Engineer: The target is a WYL domain-containing protein from Bacillales, and the binder is a nanobody, numbered sequentially rather than by an antibody scheme.

Target sequence: MHGLLMKCMKRHQLADMIYIGSDGSITKRRVRLLRLRQDSVTAYCFLRQERRTFKIDRILSVRPVYGQEKQPG

Starting nanobody: EVQLVESGGGLVQPGGSLTLSCAASGSILSYNVMAWYRQAPGKKRELVAGILSDGEALYMDSVKGRFTISRDNAKNSVYLQMNSLRAEDTAVYYCAAHSFTDDRQTRYWGQGTLVTVSS

How does the starting design sit?

Analyst: It lies across a largely hydrophobic patch on the target's strands. Binder residues V33, L47, H98 and F100 surround target I26, with V33 and F100 also reaching target I18. The binder's L47, L58 and M60 cover target I20, while its V33, L52 and L58 meet target L60. Binder Q105 hydrogen-bonds to the backbone of target K28. All structures and outcomes here are model predictions, untested by experiment.

Engineer: Each mutant is compared with the incumbent, the best design so far. What does F100->E in CDR3 do?

Analyst: Predicted binding is essentially unchanged, and the starting design stays. Phenylalanine rests against target I18, I26, T27 and K28. Glutamate keeps only K28, adding a backbone-to-backbone hydrogen bond with it. The pose shifts: binder Y37 meets target G24, binder H98 bonds to the target's I26 backbone, and binder D103 forms a salt bridge with target R29. Binder Q105 loses its hydrogen bond and its contact with target T27. The gains and losses may cancel.

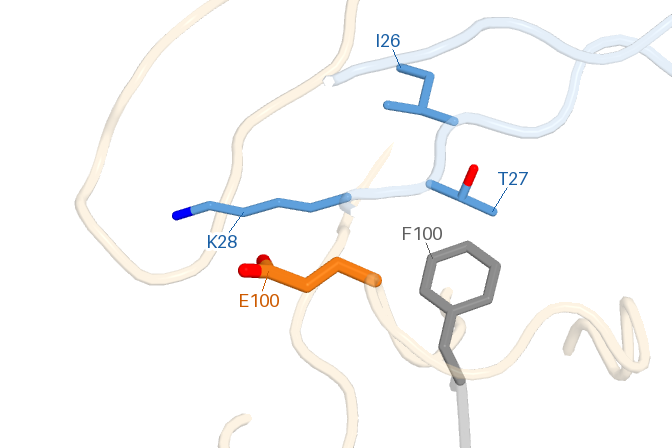
F100->E beside target I26, T27 and K28, with the old binder laid onto the new pose, the old side chain gray, the new one orange and target residues blue. In every panel, a dashed line is a polar contact in that particular model; the text counts only contacts that most of the models share.

Engineer: And H98->Y, also in CDR3?

Analyst: This mutant ranks higher and becomes the incumbent. Both rings lie against target I26, and the larger tyrosine may cover that hydrophobic side chain better. The gain comes even though binder Q105 loses contact with target T27.

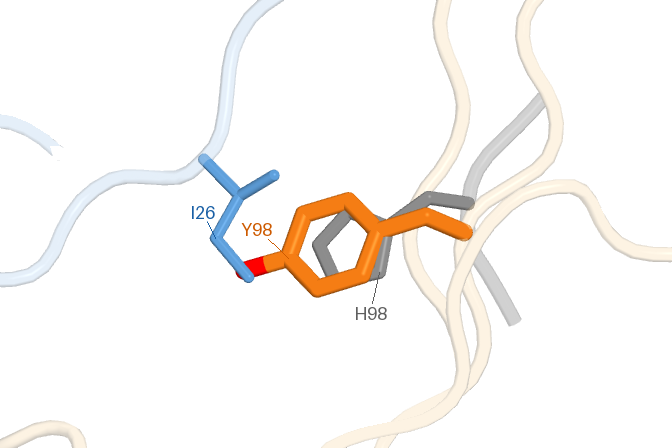
H98->Y beside target I26.

Engineer: With Y98 in place, what about V33->L in CDR1?

Analyst: Predicted binding is reduced. Valine touches target I18, I26 and L60, whereas leucine retains only I26. The pose moves, separating binder L52 from target L60, binder L58 from target I20, and binder F100 from target I18. The longer side chain probably disturbs a close fit.

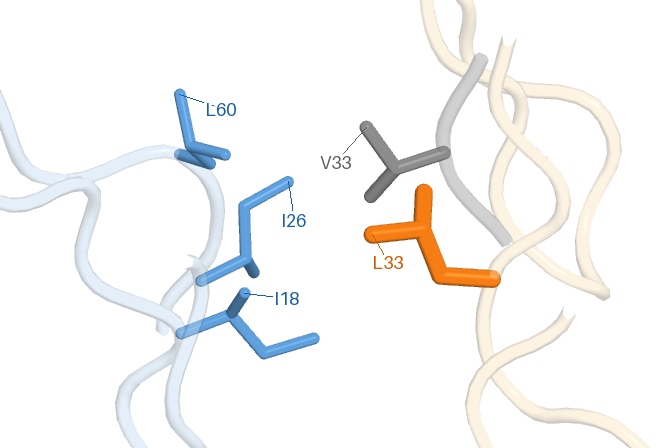
V33->L among target I18, I26 and L60.

Engineer: How does L52->F in CDR2 fare?

Analyst: It ranks lower. Leucine contacts target L60 and S61, but phenylalanine keeps only S61. A bulky, flat ring seems less able to settle against the target's leucine, giving up a hydrophobic contact.

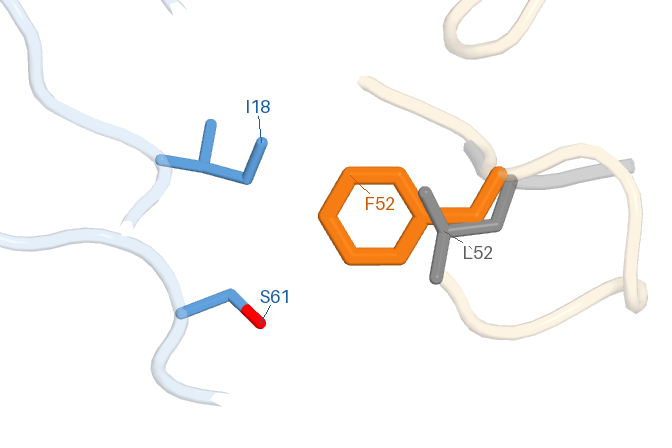
L52->F near target I18 and S61, with the old binder laid onto the new pose.

Engineer: What happens with A35->M in CDR1?

Analyst: Predicted binding is greatly reduced. Alanine only grazes target I26, and the methionine mutant cannot be placed reliably. There may be little room here, so a light contact need not signal a cavity to fill.

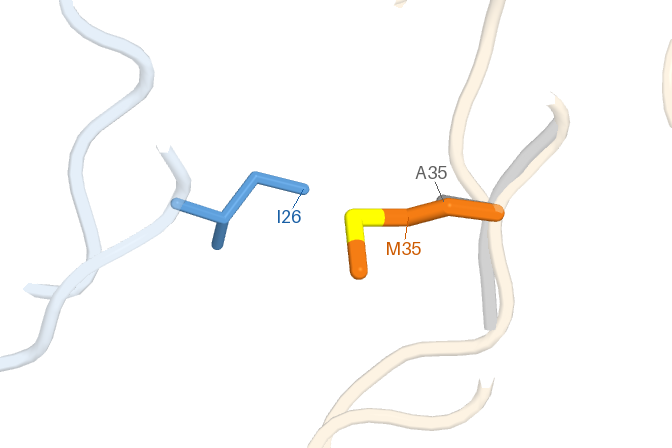
A35->M near target I26, with the mutant laid onto the earlier design's pose.

Engineer: What about Y98->T in CDR3?

Analyst: The mutant ranks lower. Tyrosine leans on target I26, while threonine yields no dependable pose to inspect. Its short, polar side chain plausibly cannot replace the ring's broad surface.

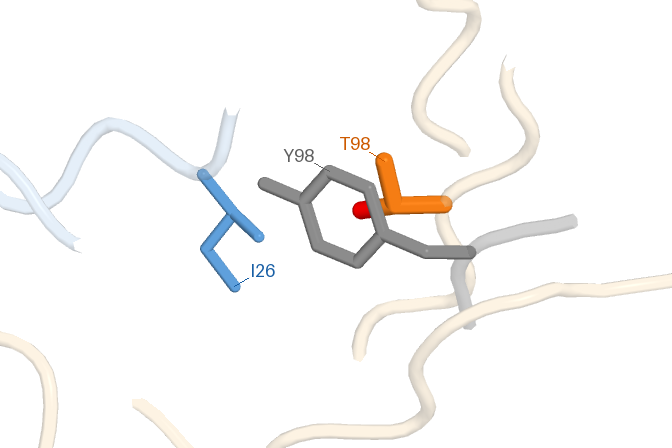
Y98->T beside target I26.

Engineer: And Y98->L?

Analyst: Predicted binding is reduced here too, so Y98 stays. The pose is too uncertain to say whether leucine keeps the contact with target I26, but the result suggests that hydrophobicity alone is insufficient.

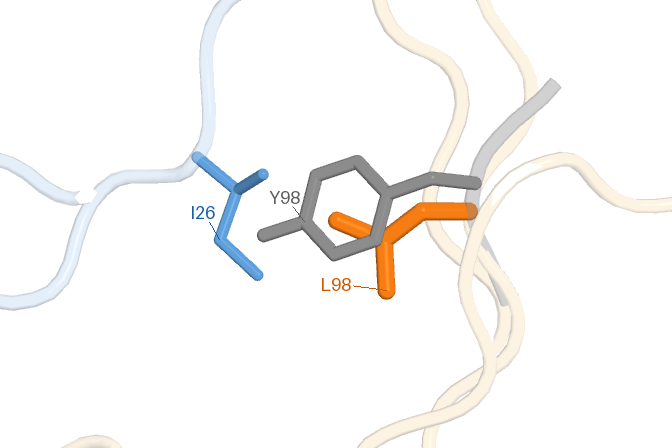
Y98->L beside target I26.

Engineer: What does Q105->E, further along CDR3, do?

Analyst: It ranks lower. Glutamine lies against target K28 and hydrogen-bonds to its backbone, whereas glutamate merely brushes target I26 and T27. The two are similar in size, but glutamate lacks the amide's hydrogen-bond donor, which may explain the loss. No salt bridge with the target's lysine appears in exchange.

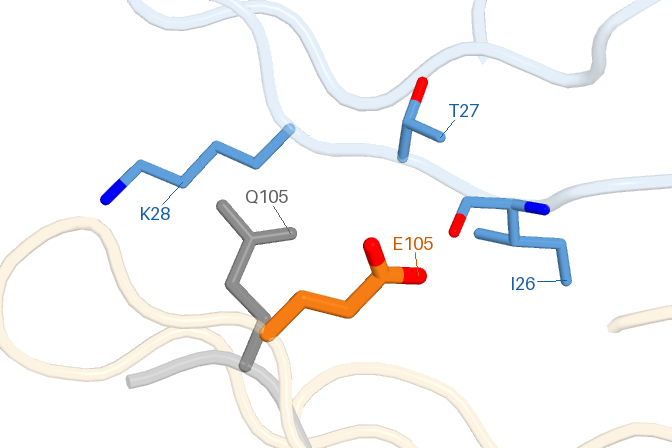
Q105->E near target I26, T27 and K28.

Engineer: How about D54->S in CDR2?

Analyst: Predicted binding is about the same, and the incumbent keeps D54. Neither aspartate nor serine holds a steady target contact in this comparison, which fits a position that contributes little.

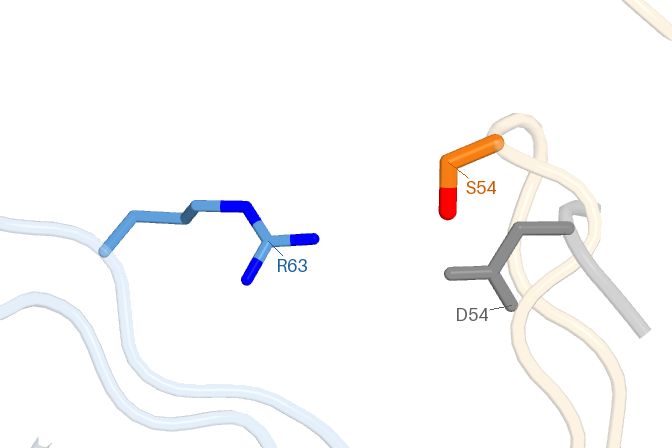
D54->S with target R63.

Engineer: What comes of F100->M in CDR3?

Analyst: That mutant ranks far lower. Phenylalanine spans target I18, I26, T27 and K28, while methionine gives no trustworthy pose. A flexible chain may be a poor substitute for the ring in this arrangement. Yet glutamate holds its rank in a shifted pose, so a ring is not an absolute requirement.

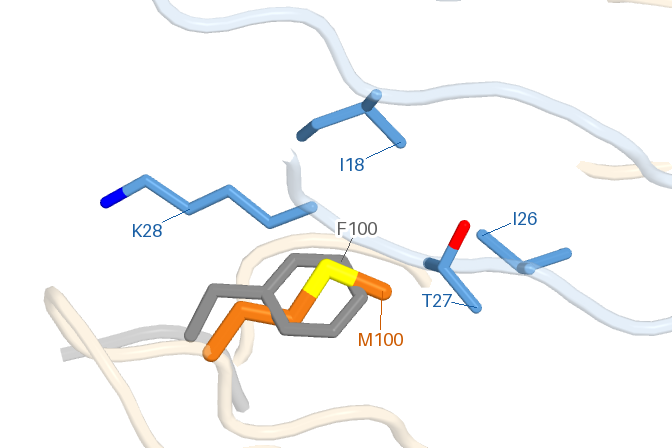
F100->M among target I18, I26, T27 and K28.

Engineer: And Y31->L in CDR1?

Analyst: Predicted binding is improved, and L31 joins Y98 in the incumbent. Neither the old nor the new side chain touches the target consistently, so the contacts do not explain the gain.

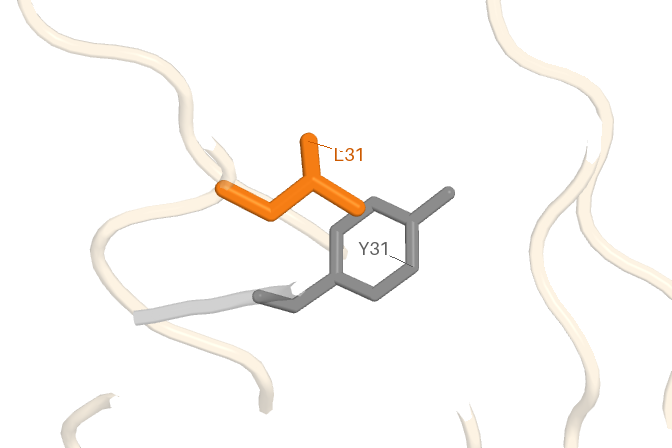
Y31->L, with no target residue close enough to be drawn.

Engineer: What does L52->V do in CDR2?

Analyst: It ranks higher, giving an incumbent with L31, V52 and Y98. Valine keeps leucine's contacts with target L60 and S61, so no new partner accounts for the gain. Since phenylalanine ranks lower, a reasonable inference is that this spot suits a compact hydrophobic side chain.

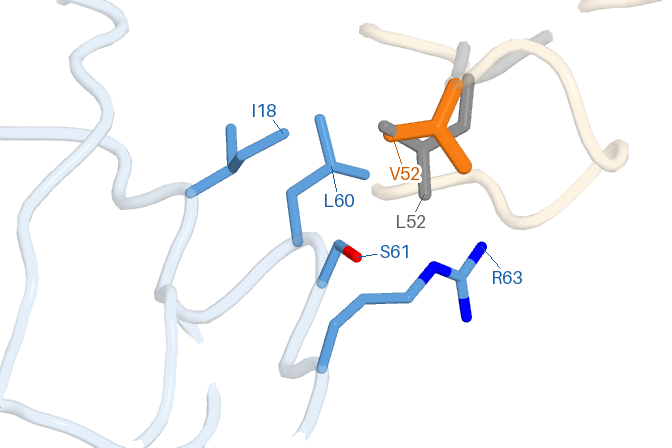
L52->V near target I18, L60, S61 and R63.

Engineer: On that background, how does Q105->W in CDR3 fare?

Analyst: Predicted binding is reduced. Tryptophan contacts target T27 and K28 and trades glutamine's hydrogen bond to the K28 backbone for one to the backbone of target I26. Meanwhile, binder F100 loses target I18, I26 and T27. The large ring appears to make its own contacts at its neighbour's expense.

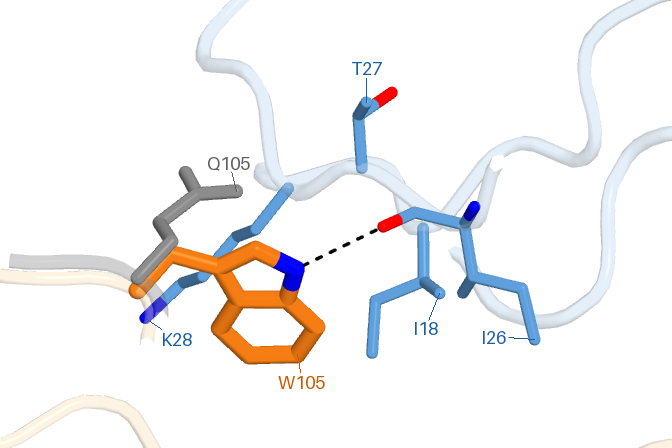
Q105->W near target I18, I26, T27 and K28.

Engineer: What about G50->H in CDR2?

Analyst: Predicted binding is sharply reduced. Glycine sits just within reach of target L60, and with histidine no convincing pose emerges. Glycine has no side chain, so an added ring probably takes space the target needs for a close approach.

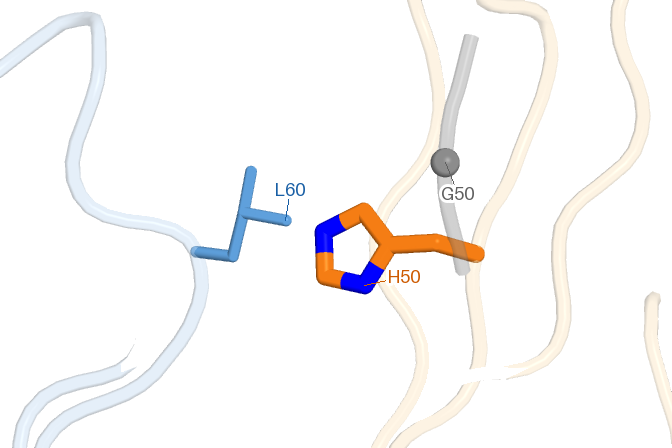
G50->H beside target L60.

Engineer: How does Y98->L fare in CDR3 now that L31 and V52 are present?

Analyst: It ranks far below the incumbent. Leucine does contact target I26, as tyrosine does, but binder Q105 no longer rests against target K28. Tyrosine may therefore help position the rest of CDR3 as well as covering the isoleucine.

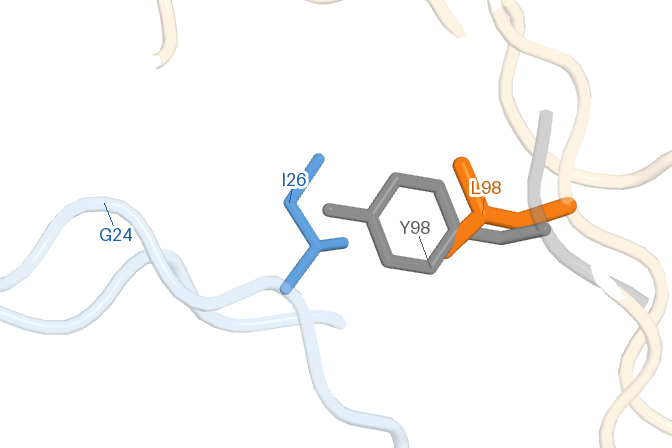
Y98->L near target G24 and I26.

Engineer: And Y98->D?

Analyst: Predicted binding is reduced. Unlike tyrosine, aspartate hardly reaches target I26, and binder L47 and F100 lose that residue too. Binder Q105 moves its hydrogen bond from the backbone of target K28 to that of I26. A short, charged group seems ill suited to this hydrophobic cluster, though the contacts do not explain why leucine costs more.

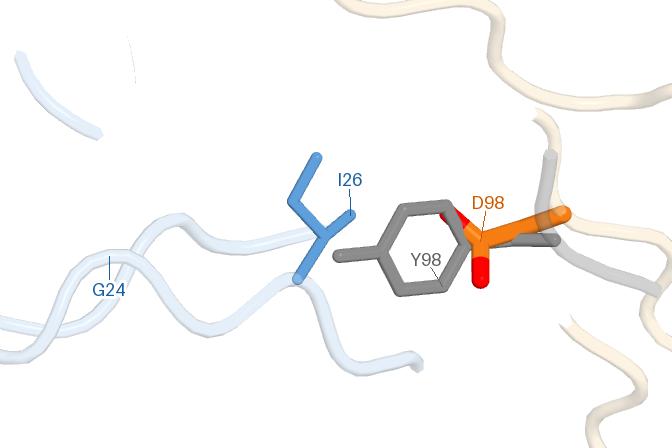
Y98->D near target G24 and I26.

Engineer: What about Y98->H, restoring the starting residue?

Analyst: The mutant ranks far lower. Histidine still meets target I26, but packing is lost between binder M60 and target I20, and between binder Q105 and target K28. This agrees with the earlier gain from tyrosine and suggests that its influence extends beyond its own contact.

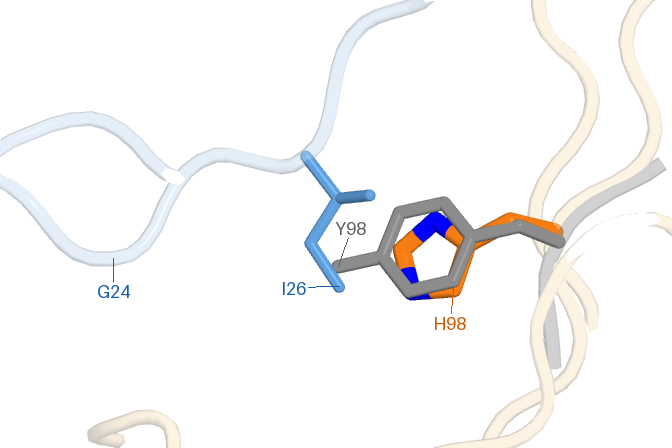
Y98->H near target G24 and I26.

Engineer: Which design is best overall?

Analyst: The incumbent carrying Y31->L, L52->V and H98->Y. It ranks far higher than the start, and its predicted interface is moderately confident.

Final sequence: EVQLVESGGGLVQPGGSLTLSCAASGSILSLNVMAWYRQAPGKKRELVAGIVSDGEALYMDSVKGRFTISRDNAKNSVYLQMNSLRAEDTAVYYCAAYSFTDDRQTRYWGQGTLVTVSS

It retains the hydrophobic core and the hydrogen bond from binder Q105. In its model, binder Y37 also hydrogen-bonds to the backbone of target G24, binder L58 reaches target R58, and binder D54 forms a salt bridge with target R63. That bridge's value is uncertain, since D54->S makes little difference on an earlier background.

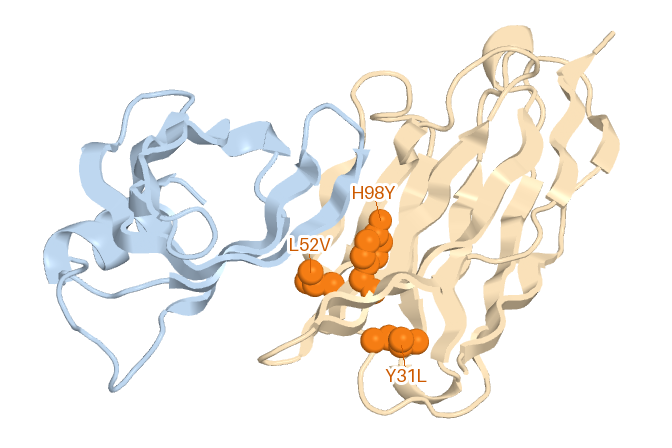
The whole final complex, with the target pale blue, the binder pale orange and the side chains that differ from the start as orange spheres.

Engineer: So what does this target want from a binder?

Analyst: The predictions favor a closely fitted hydrophobic surface over target I18, I20, I26 and L60. On the binder, that means tyrosine at 98 against target I26, phenylalanine at 100 along the same strand, and glutamine at 105 bonding to the target's K28 backbone. Compact valines suit binder positions 33 and 52, and leucine is favored at 31 for reasons the contacts leave open. Binder L47, L58 and M60 complete the surface, though no mutant probes them.

The predictions argue against adding bulk at binder positions 33 and 52, and especially at 35 and 50, where alanine and glycine seem to let the target come close. They also disfavor histidine, leucine, threonine or aspartate at 98, methionine at 100, and glutamate or tryptophan at 105. The favored side chains fit their own spot while leaving the surrounding hydrophobic contacts intact.